Mutating a minibinder against an NADPH-dependent FMN reductase-like domain-containing protein

Target sequence: MTKIAVLVGSLSRDSINKKLANNLESLMPEHVEIIYGRMDLPLFNYELESEFPQEARELKDVIEAADGVLLVSPEYNRTTTAVMKNAIDWASRPWGDNSFKGKPAGIVGASSGPLGTSQAQGHLRSVMVYLEAKLLGQPEVYLNGTTALDESGVVVEGSREFLQRYVDAFIAHVEAYK

Starting binder sequence: DKDEELERELRRLRRLLPGFDVEEARRVYRKAKKKARRKSPGDDEAAYEKARIAVRRLFNRAFLERDR

Backbone model:
Amino acid sequence: MTKIAVLVGSLSRDSINKKLANNLESLMPEHVEIIYGRMDLPLFNYELESEFPQEARELKDVIEAADGVLLVSPEYNRTTTAVMKNAIDWASRPWGDNSFKGKPAGIVGASSGPLGTSQAQGHLRSVMVYLEAKLLGQPEVYLNGTTALDESGVVVEGSREFLQRYVDAFIAHVEAYK
Amino acid sequence: DKDEELERELRRLRRLLPGFDVEEARRVYRKAKKKARRKSPGDDEAAYEKARIAVRRLFNRAFLERDR
Repeated sequence: MTKIAVLVGSLSRDSINKKLANNLESLMPEHVEIIYGRMDLPLFNYELESEFPQEARELKDVIEAADGVLLVSPEYNRTTTAVMKNAIDWASRPWGDNSFKGKPAGIVGASSGPLGTSQAQGHLRSVMVYLEAKLLGQPEVYLNGTTALDESGVVVEGSREFLQRYVDAFIAHVEAYK
Repeated sequence: DKDEELERELRRLRRLLPGFDVEEARRVYRKAKKKARRKSPGDDEAAYEKARIAVRRLFNRAFLERDR
């Protein structure tokens, strides 16, 4: 049994990255359980740490209980979203209680164009290294949702093989640390 | 009893998402449990775990698509 916390950096119901997350879940081995982190959190403010929001505590619990964490990031203004960064900020707090430390991790993303959230992912890699996550280095997933997803949001066959290779590598990476 | 464990889990999931379709979750559970028993007869723990994951996957779809 392998448990993966998945953090999708969008609150939009029609998010292309929620569609990507659904596709990745369908490609997971039968022994893998996905738990989505709640991302609709109050804006991080260190003064709130003394009355830690329940939803932020719940997010930390999901990450800490998981064997690995997968960040599924949109790209706004050439970087990750406020939603994603805010969740990371909460999960890294309080000081000394960083939920990402030592956690096997992966980063993927889909955009409406050929960049595939590549700039956001580069910035997120820097953040995750600082937080001492154990990042998977290869393969990388920079998905163009306009060509890789059909009208129902299901990944097309050509991209499915690539996503399956990613899932297999990510799960192997996570399980190597168990 | 594993069926009691499932019912406790369904109540918890319904609290997280009040609109979650518990009846469909029970159908998904029973179908997945039957399939798992065929593959590993006599291993009730494995059958429960695979069926619970199937219910989790159903919940996950609803959770991602919740109106917010």

All structures here are computed, and the effect of each mutation is inferred from the predicted interface, not measured.

1. N60Q lengthens a side chain in the binder's third helix. N60 hydrogen-bonds to target E25 and the backbone of target I34, and rests against E25 and Y36. The calculation strongly disfavors the mutant relative to the starting design, which remains the reference. No reliable binding pose emerges. The extra methylene probably pushes the amide out of register with its partners.

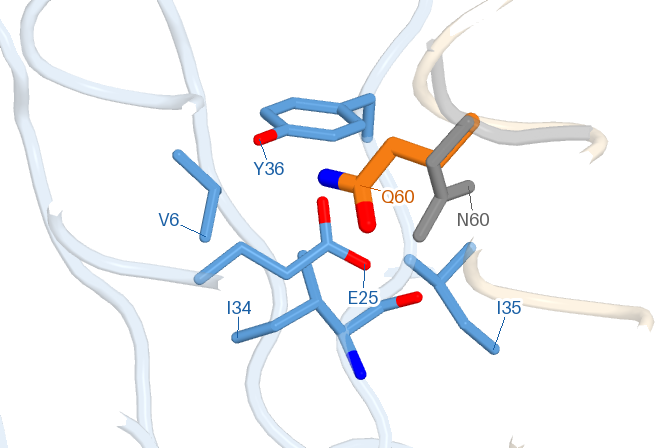
N60Q overlaid on the reference pose near target E25, I34 and Y36, with the old side chain gray, the new one orange and target residues blue. Dashes in these pictures mark polar contacts in a single prediction; only those that persist from model to model count as bonds in the text.

2. R66S alters the binder's C-terminal tail, where R66 forms a salt bridge with target D40 and lies close to the positive charge of target R38. The mutation is predicted to stabilize the complex greatly, and the mutant becomes the reference. S66 makes a backbone hydrogen bond to target K18, while binder L64 loses its own and gains contact with target N22. Binder E49 and R57 give up some contact. Relief of repulsion from R38 may outweigh the lost salt bridge.

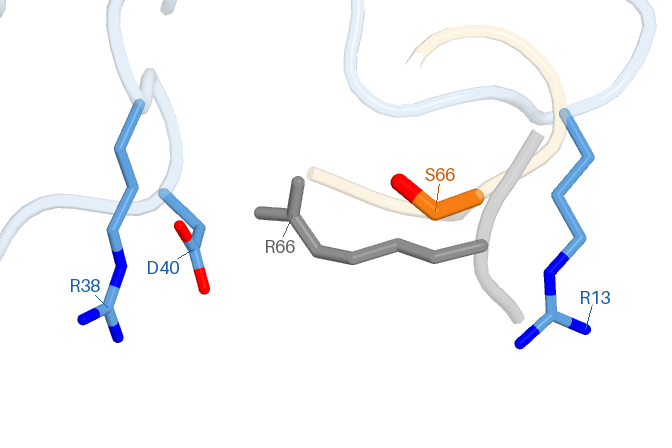
R66S beside target R13, R38 and D40.

3. R56H/F63Y/S66R spans helix 3 and the tail. Binder R56 lies across target E33 and I35 and pairs its charge with E33, F63 leans on target Y36, and S66 bonds to target K18. This combination is heavily disfavored, and the binder cannot be placed with confidence. Histidine is shorter than arginine and mostly neutral, so it likely loses the salt bridge, while S66R undoes the previous gain. The individual effects cannot be separated.

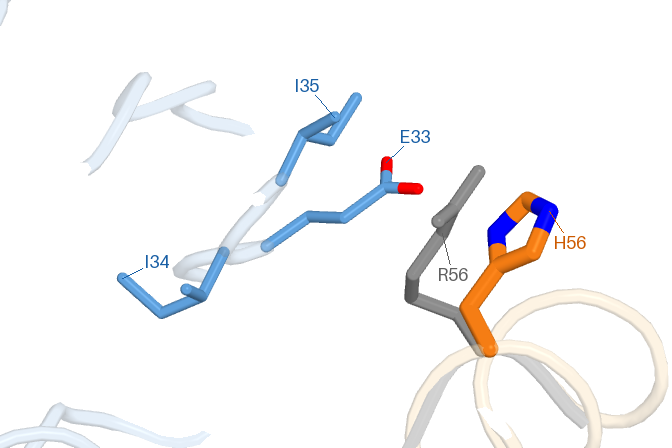
R56H superimposed on the reference pose, with target E33, I34 and I35.

4. E49I/R68K replaces a helix 3 glutamate that only grazes target M1, and the terminal arginine, which forms a salt bridge with target D40 near target R38. The pair is predicted to destabilize the complex severely. With no dependable pose, the cause is unclear: an exposed isoleucine or the different reach of lysine could contribute.

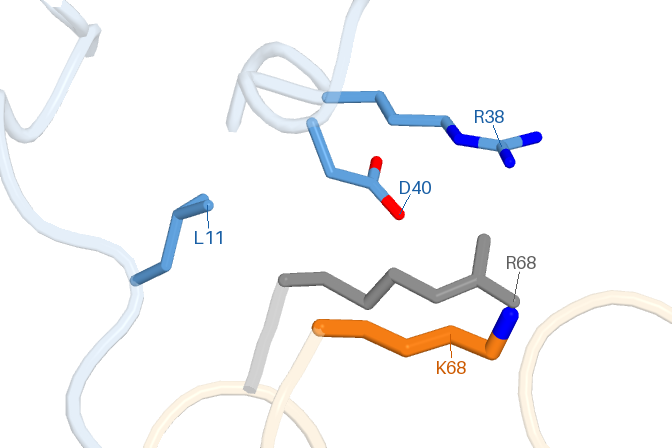
R68K near target L11, R38 and D40.

5. R15H/I53L changes two helices. R15, in helix 1, has no consistent partner on the target, and I53, in helix 3, sits against target M1 and E33. The calculation favors the mutant, which becomes the reference. H15 hydrogen-bonds to target E58, and L53 keeps the neighbors that isoleucine had. The new link from helix 1 is a plausible reason, although neither mutation is tested alone.

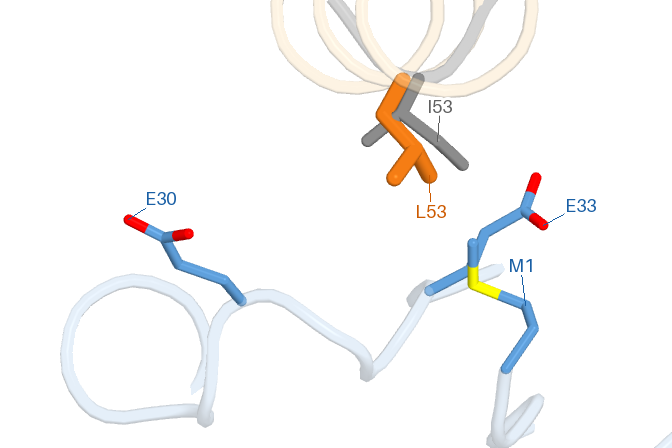
I53L with target M1, E30 and E33.

6. E65D/R68Q shortens a glutamate at the end of helix 3 that lightly touches target R13, and neutralizes the last side chain. In the reference, R68 lies against target R38 and D40, with a salt bridge to D40 and a backbone-to-backbone hydrogen bond with target M39. The mutant is disfavored. D65 makes a backbone hydrogen bond to R13, but Q68 keeps only its packing against D40, and binder S66 loses its bond to target K18. A looser tail may explain the result.

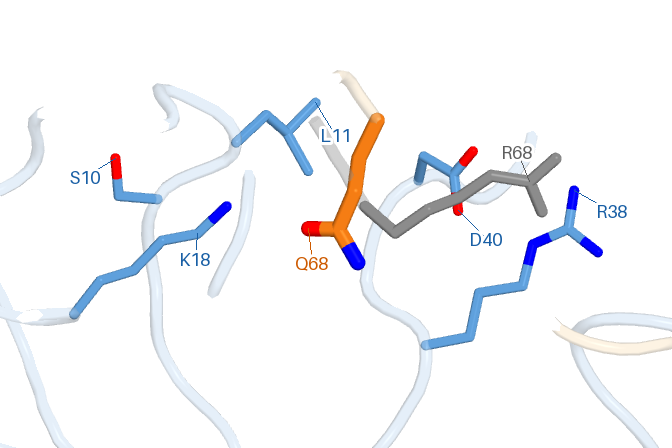
R68Q among target L11, K18, R38 and D40.

7. R12K/K39R/K50M changes one residue in each binder helix, none in steady contact with the target. Predicted stability is essentially unchanged, and the reference is kept. R39 forms a salt bridge with target E30, M50 touches the same glutamate, and K12 stays unengaged. These new contacts seem to add little.

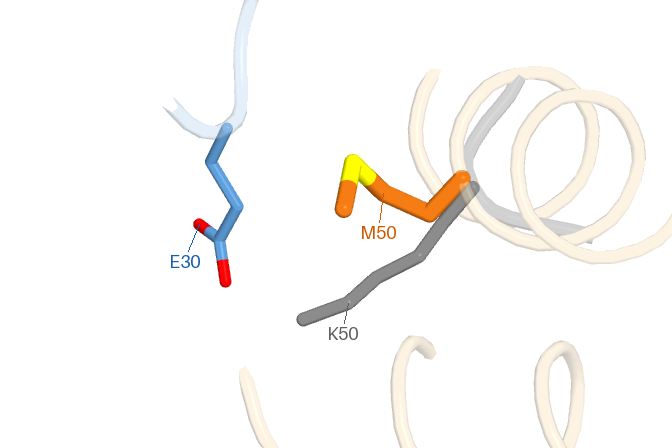
K50M next to target E30.

8. L16F/K50M/F63Y involves a helix 1 leucine that brushes target E58, the unengaged K50, and the ring resting on target Y36. The mutant is predicted to stabilize the complex, and all three mutations enter the reference. F16 settles against target G37 and R38, Y63 stays on Y36, and M50 has no lasting contact. Binder H15 gains hydrogen bonds to R38 and touches target Q54, while binder R68 loses its packing on R38 and its bond to target M39. Closer engagement of helix 1 through the larger F16 is a likely explanation, but no mutant isolates it.

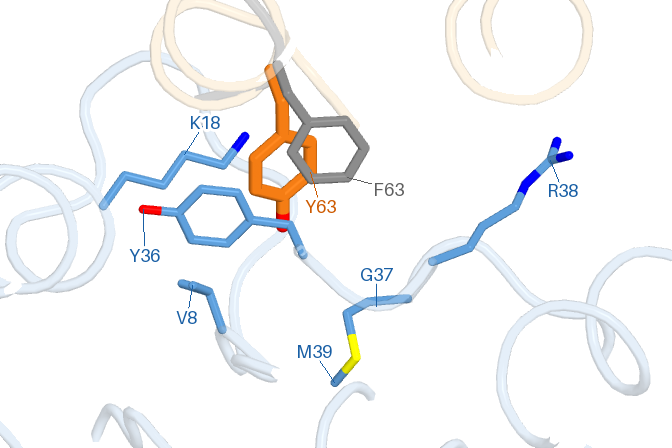
F63Y with target K18, Y36, G37 and R38.

9. L64A trims a helix 3 leucine nestled among target K18, N22 and Y36. It is disfavored by the calculation. Alanine reaches only N22. Binder Y63 now touches K18 and binder R57 bonds to the backbone of target E30, but binder H15 loses part of its hold on target R38 and Q54. A methyl group appears too small to fill the space.

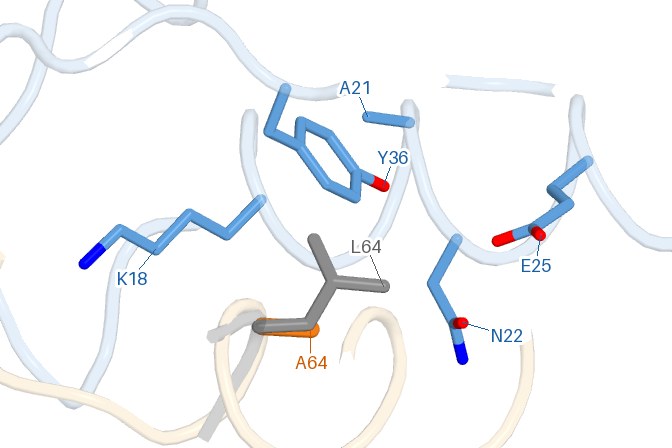
L64A facing target K18, N22 and Y36.

10. N60D/S66T puts a charge on the residue that bonds to target E25 and I34, and adds a methyl to the serine whose backbone bonds to target K18. A large destabilization is predicted, with no well-defined pose. Aspartate cannot donate hydrogen bonds as asparagine does, and it would face the negative E25. Together with N60Q, this suggests that both length and chemistry matter at position 60, though S66T may share the cost.

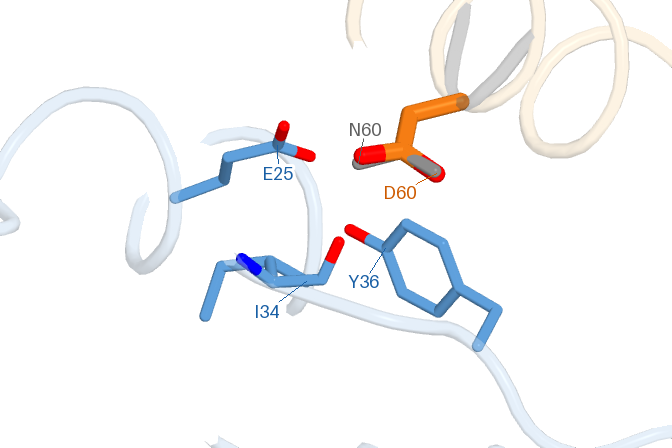
N60D placed on the reference pose beside target E25, I34 and Y36.

11. Y63N exchanges the binder ring lying on target Y36 for a small amide. The mutant is strongly disfavored, and its position on the target becomes uncertain. Since phenylalanine and tyrosine both support a defined interface, a broad aromatic surface is probably what this position supplies.

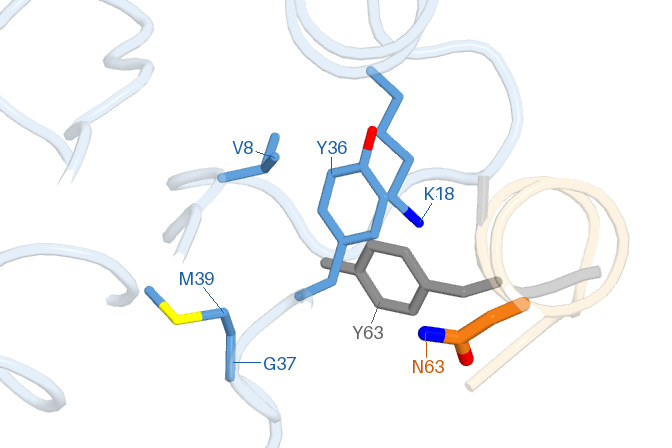
Y63N near target V8, K18, Y36 and M39.

12. R68I replaces the terminal arginine, which at this stage has a backbone hydrogen bond to target K18, a salt bridge with target D40 and the like charge of target R38 nearby. The calculation is about indifferent, so the reference retains R68. I68 preserves the backbone bond and rests against D40. Losing an attraction and a repulsion together may roughly balance out, which also suggests that charge loss alone does not explain mutant 6.

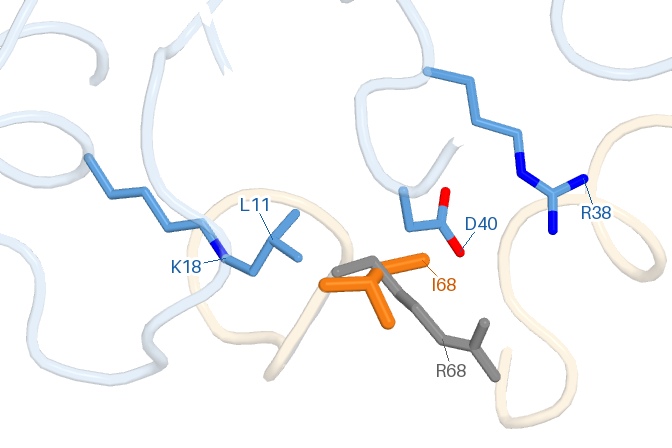
R68I with target L11, K18, R38 and D40.

13. F16Y/R68P adds a hydroxyl to the ring on target G37 and R38, and substitutes proline for the arginine linked to target K18 and D40. These mutations are predicted to destabilize the complex markedly. Y16 hydrogen-bonds to the backbone of target Y36 and R38 but leaves G37, and binder H15 loses its contacts with R38 and target Q54. P68 touches only target L11. The hydroxyl may displace helix 1, and proline, which lacks a backbone NH, may distort the tail. Either could be responsible.

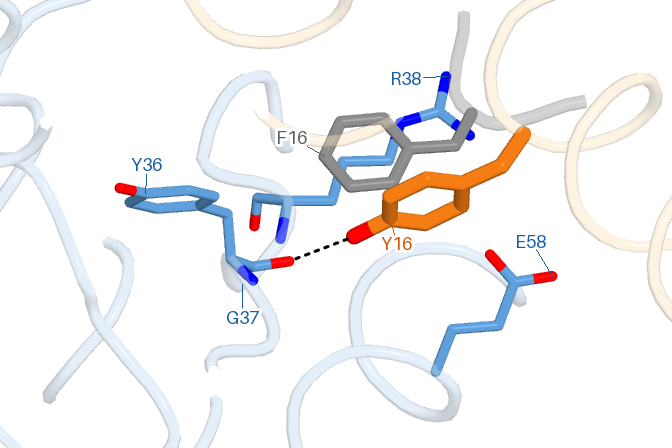
F16Y alongside target Y36, G37, R38 and E58.

14. F16E/L64E introduces acids at two hydrophobic binder positions, one against target G37 and R38, the other against target K18, N22 and Y36. The calculation disfavors this by a wide margin and finds no trustworthy pose. Although R38 and K18 are positive, their charge apparently cannot repay the lost nonpolar packing and the cost of partly burying carboxylates.

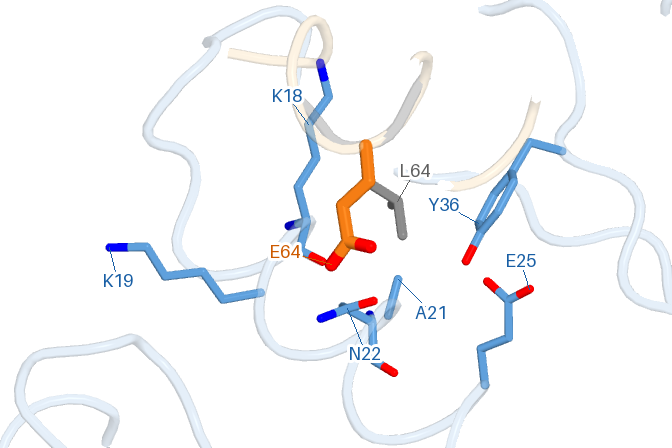
L64E overlaid on the reference pose near target K18, K19, N22 and Y36.

15. L64Y places an aromatic ring where leucine meets target K18, N22 and Y36. The complex is predicted to be much less stable. Y64 touches target K18, K19 and N22 but no longer Y36. Added contacts from binder Y63 to K18 and binder D67 to target R13 do not compensate. Alanine also loses Y36, suggesting that leucine's fit against this ring matters more than bulk.

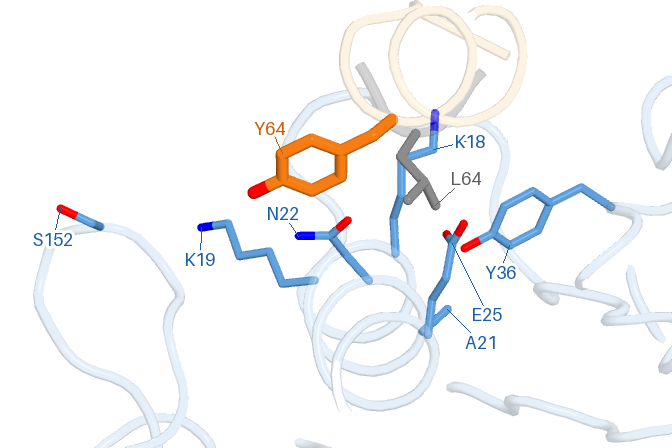
L64Y among target K18, K19, N22 and Y36.

The best design is mutant 8, carrying R15H/L16F/K50M/I53L/F63Y/R66S. It is strongly favored over the start and has a confidently predicted interface.

Final binder sequence: DKDEELERELRRLRHFLPGFDVEEARRVYRKAKKKARRKSPGDDEAAYEMARLAVRRLFNRAYLESDR

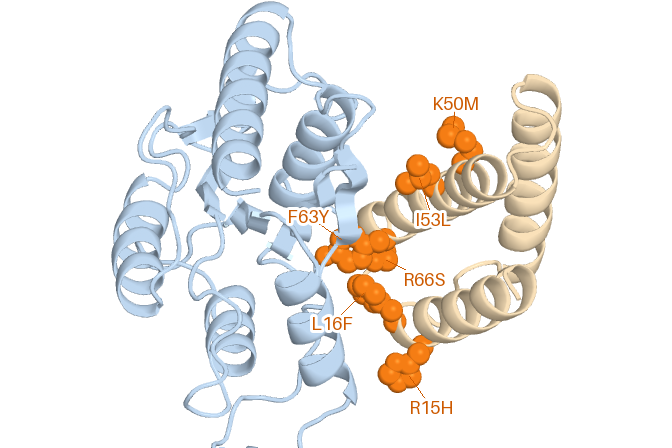
The whole final complex, with the target pale blue, the binder pale orange and side chains that differ from the start as orange spheres.

The predictions favor a binder whose third helix covers the target strand from E33 to Y36 and the neighboring helix bearing K18, N22 and E25. At its center they prefer asparagine at 60 to bond with target E25 and the I34 backbone, an aromatic ring at 63 against target Y36, and leucine at 64 among target K18, N22 and Y36. Binder R52 and R56 form salt bridges with target E33, and binder L53 covers target M1, though none is tested alone.

Helix 1 adds a second patch, with H15 bonding to target R38 and E58 and F16 lying on target G37 and R38. Both preferences come from combined mutations. In the tail, serine is strongly favored over arginine at 66, while 68 accepts arginine or isoleucine.

The calculations argue against glutamine at 60, a small polar residue at 63, and either shrinking or enlarging L64. Less certainly, because other mutations accompany them, they disfavor acids at 16, 60 and 64, tyrosine at 16, histidine at 56 and proline at 68. Extra contacts alone, such as those with target E30, need not bring any predicted gain.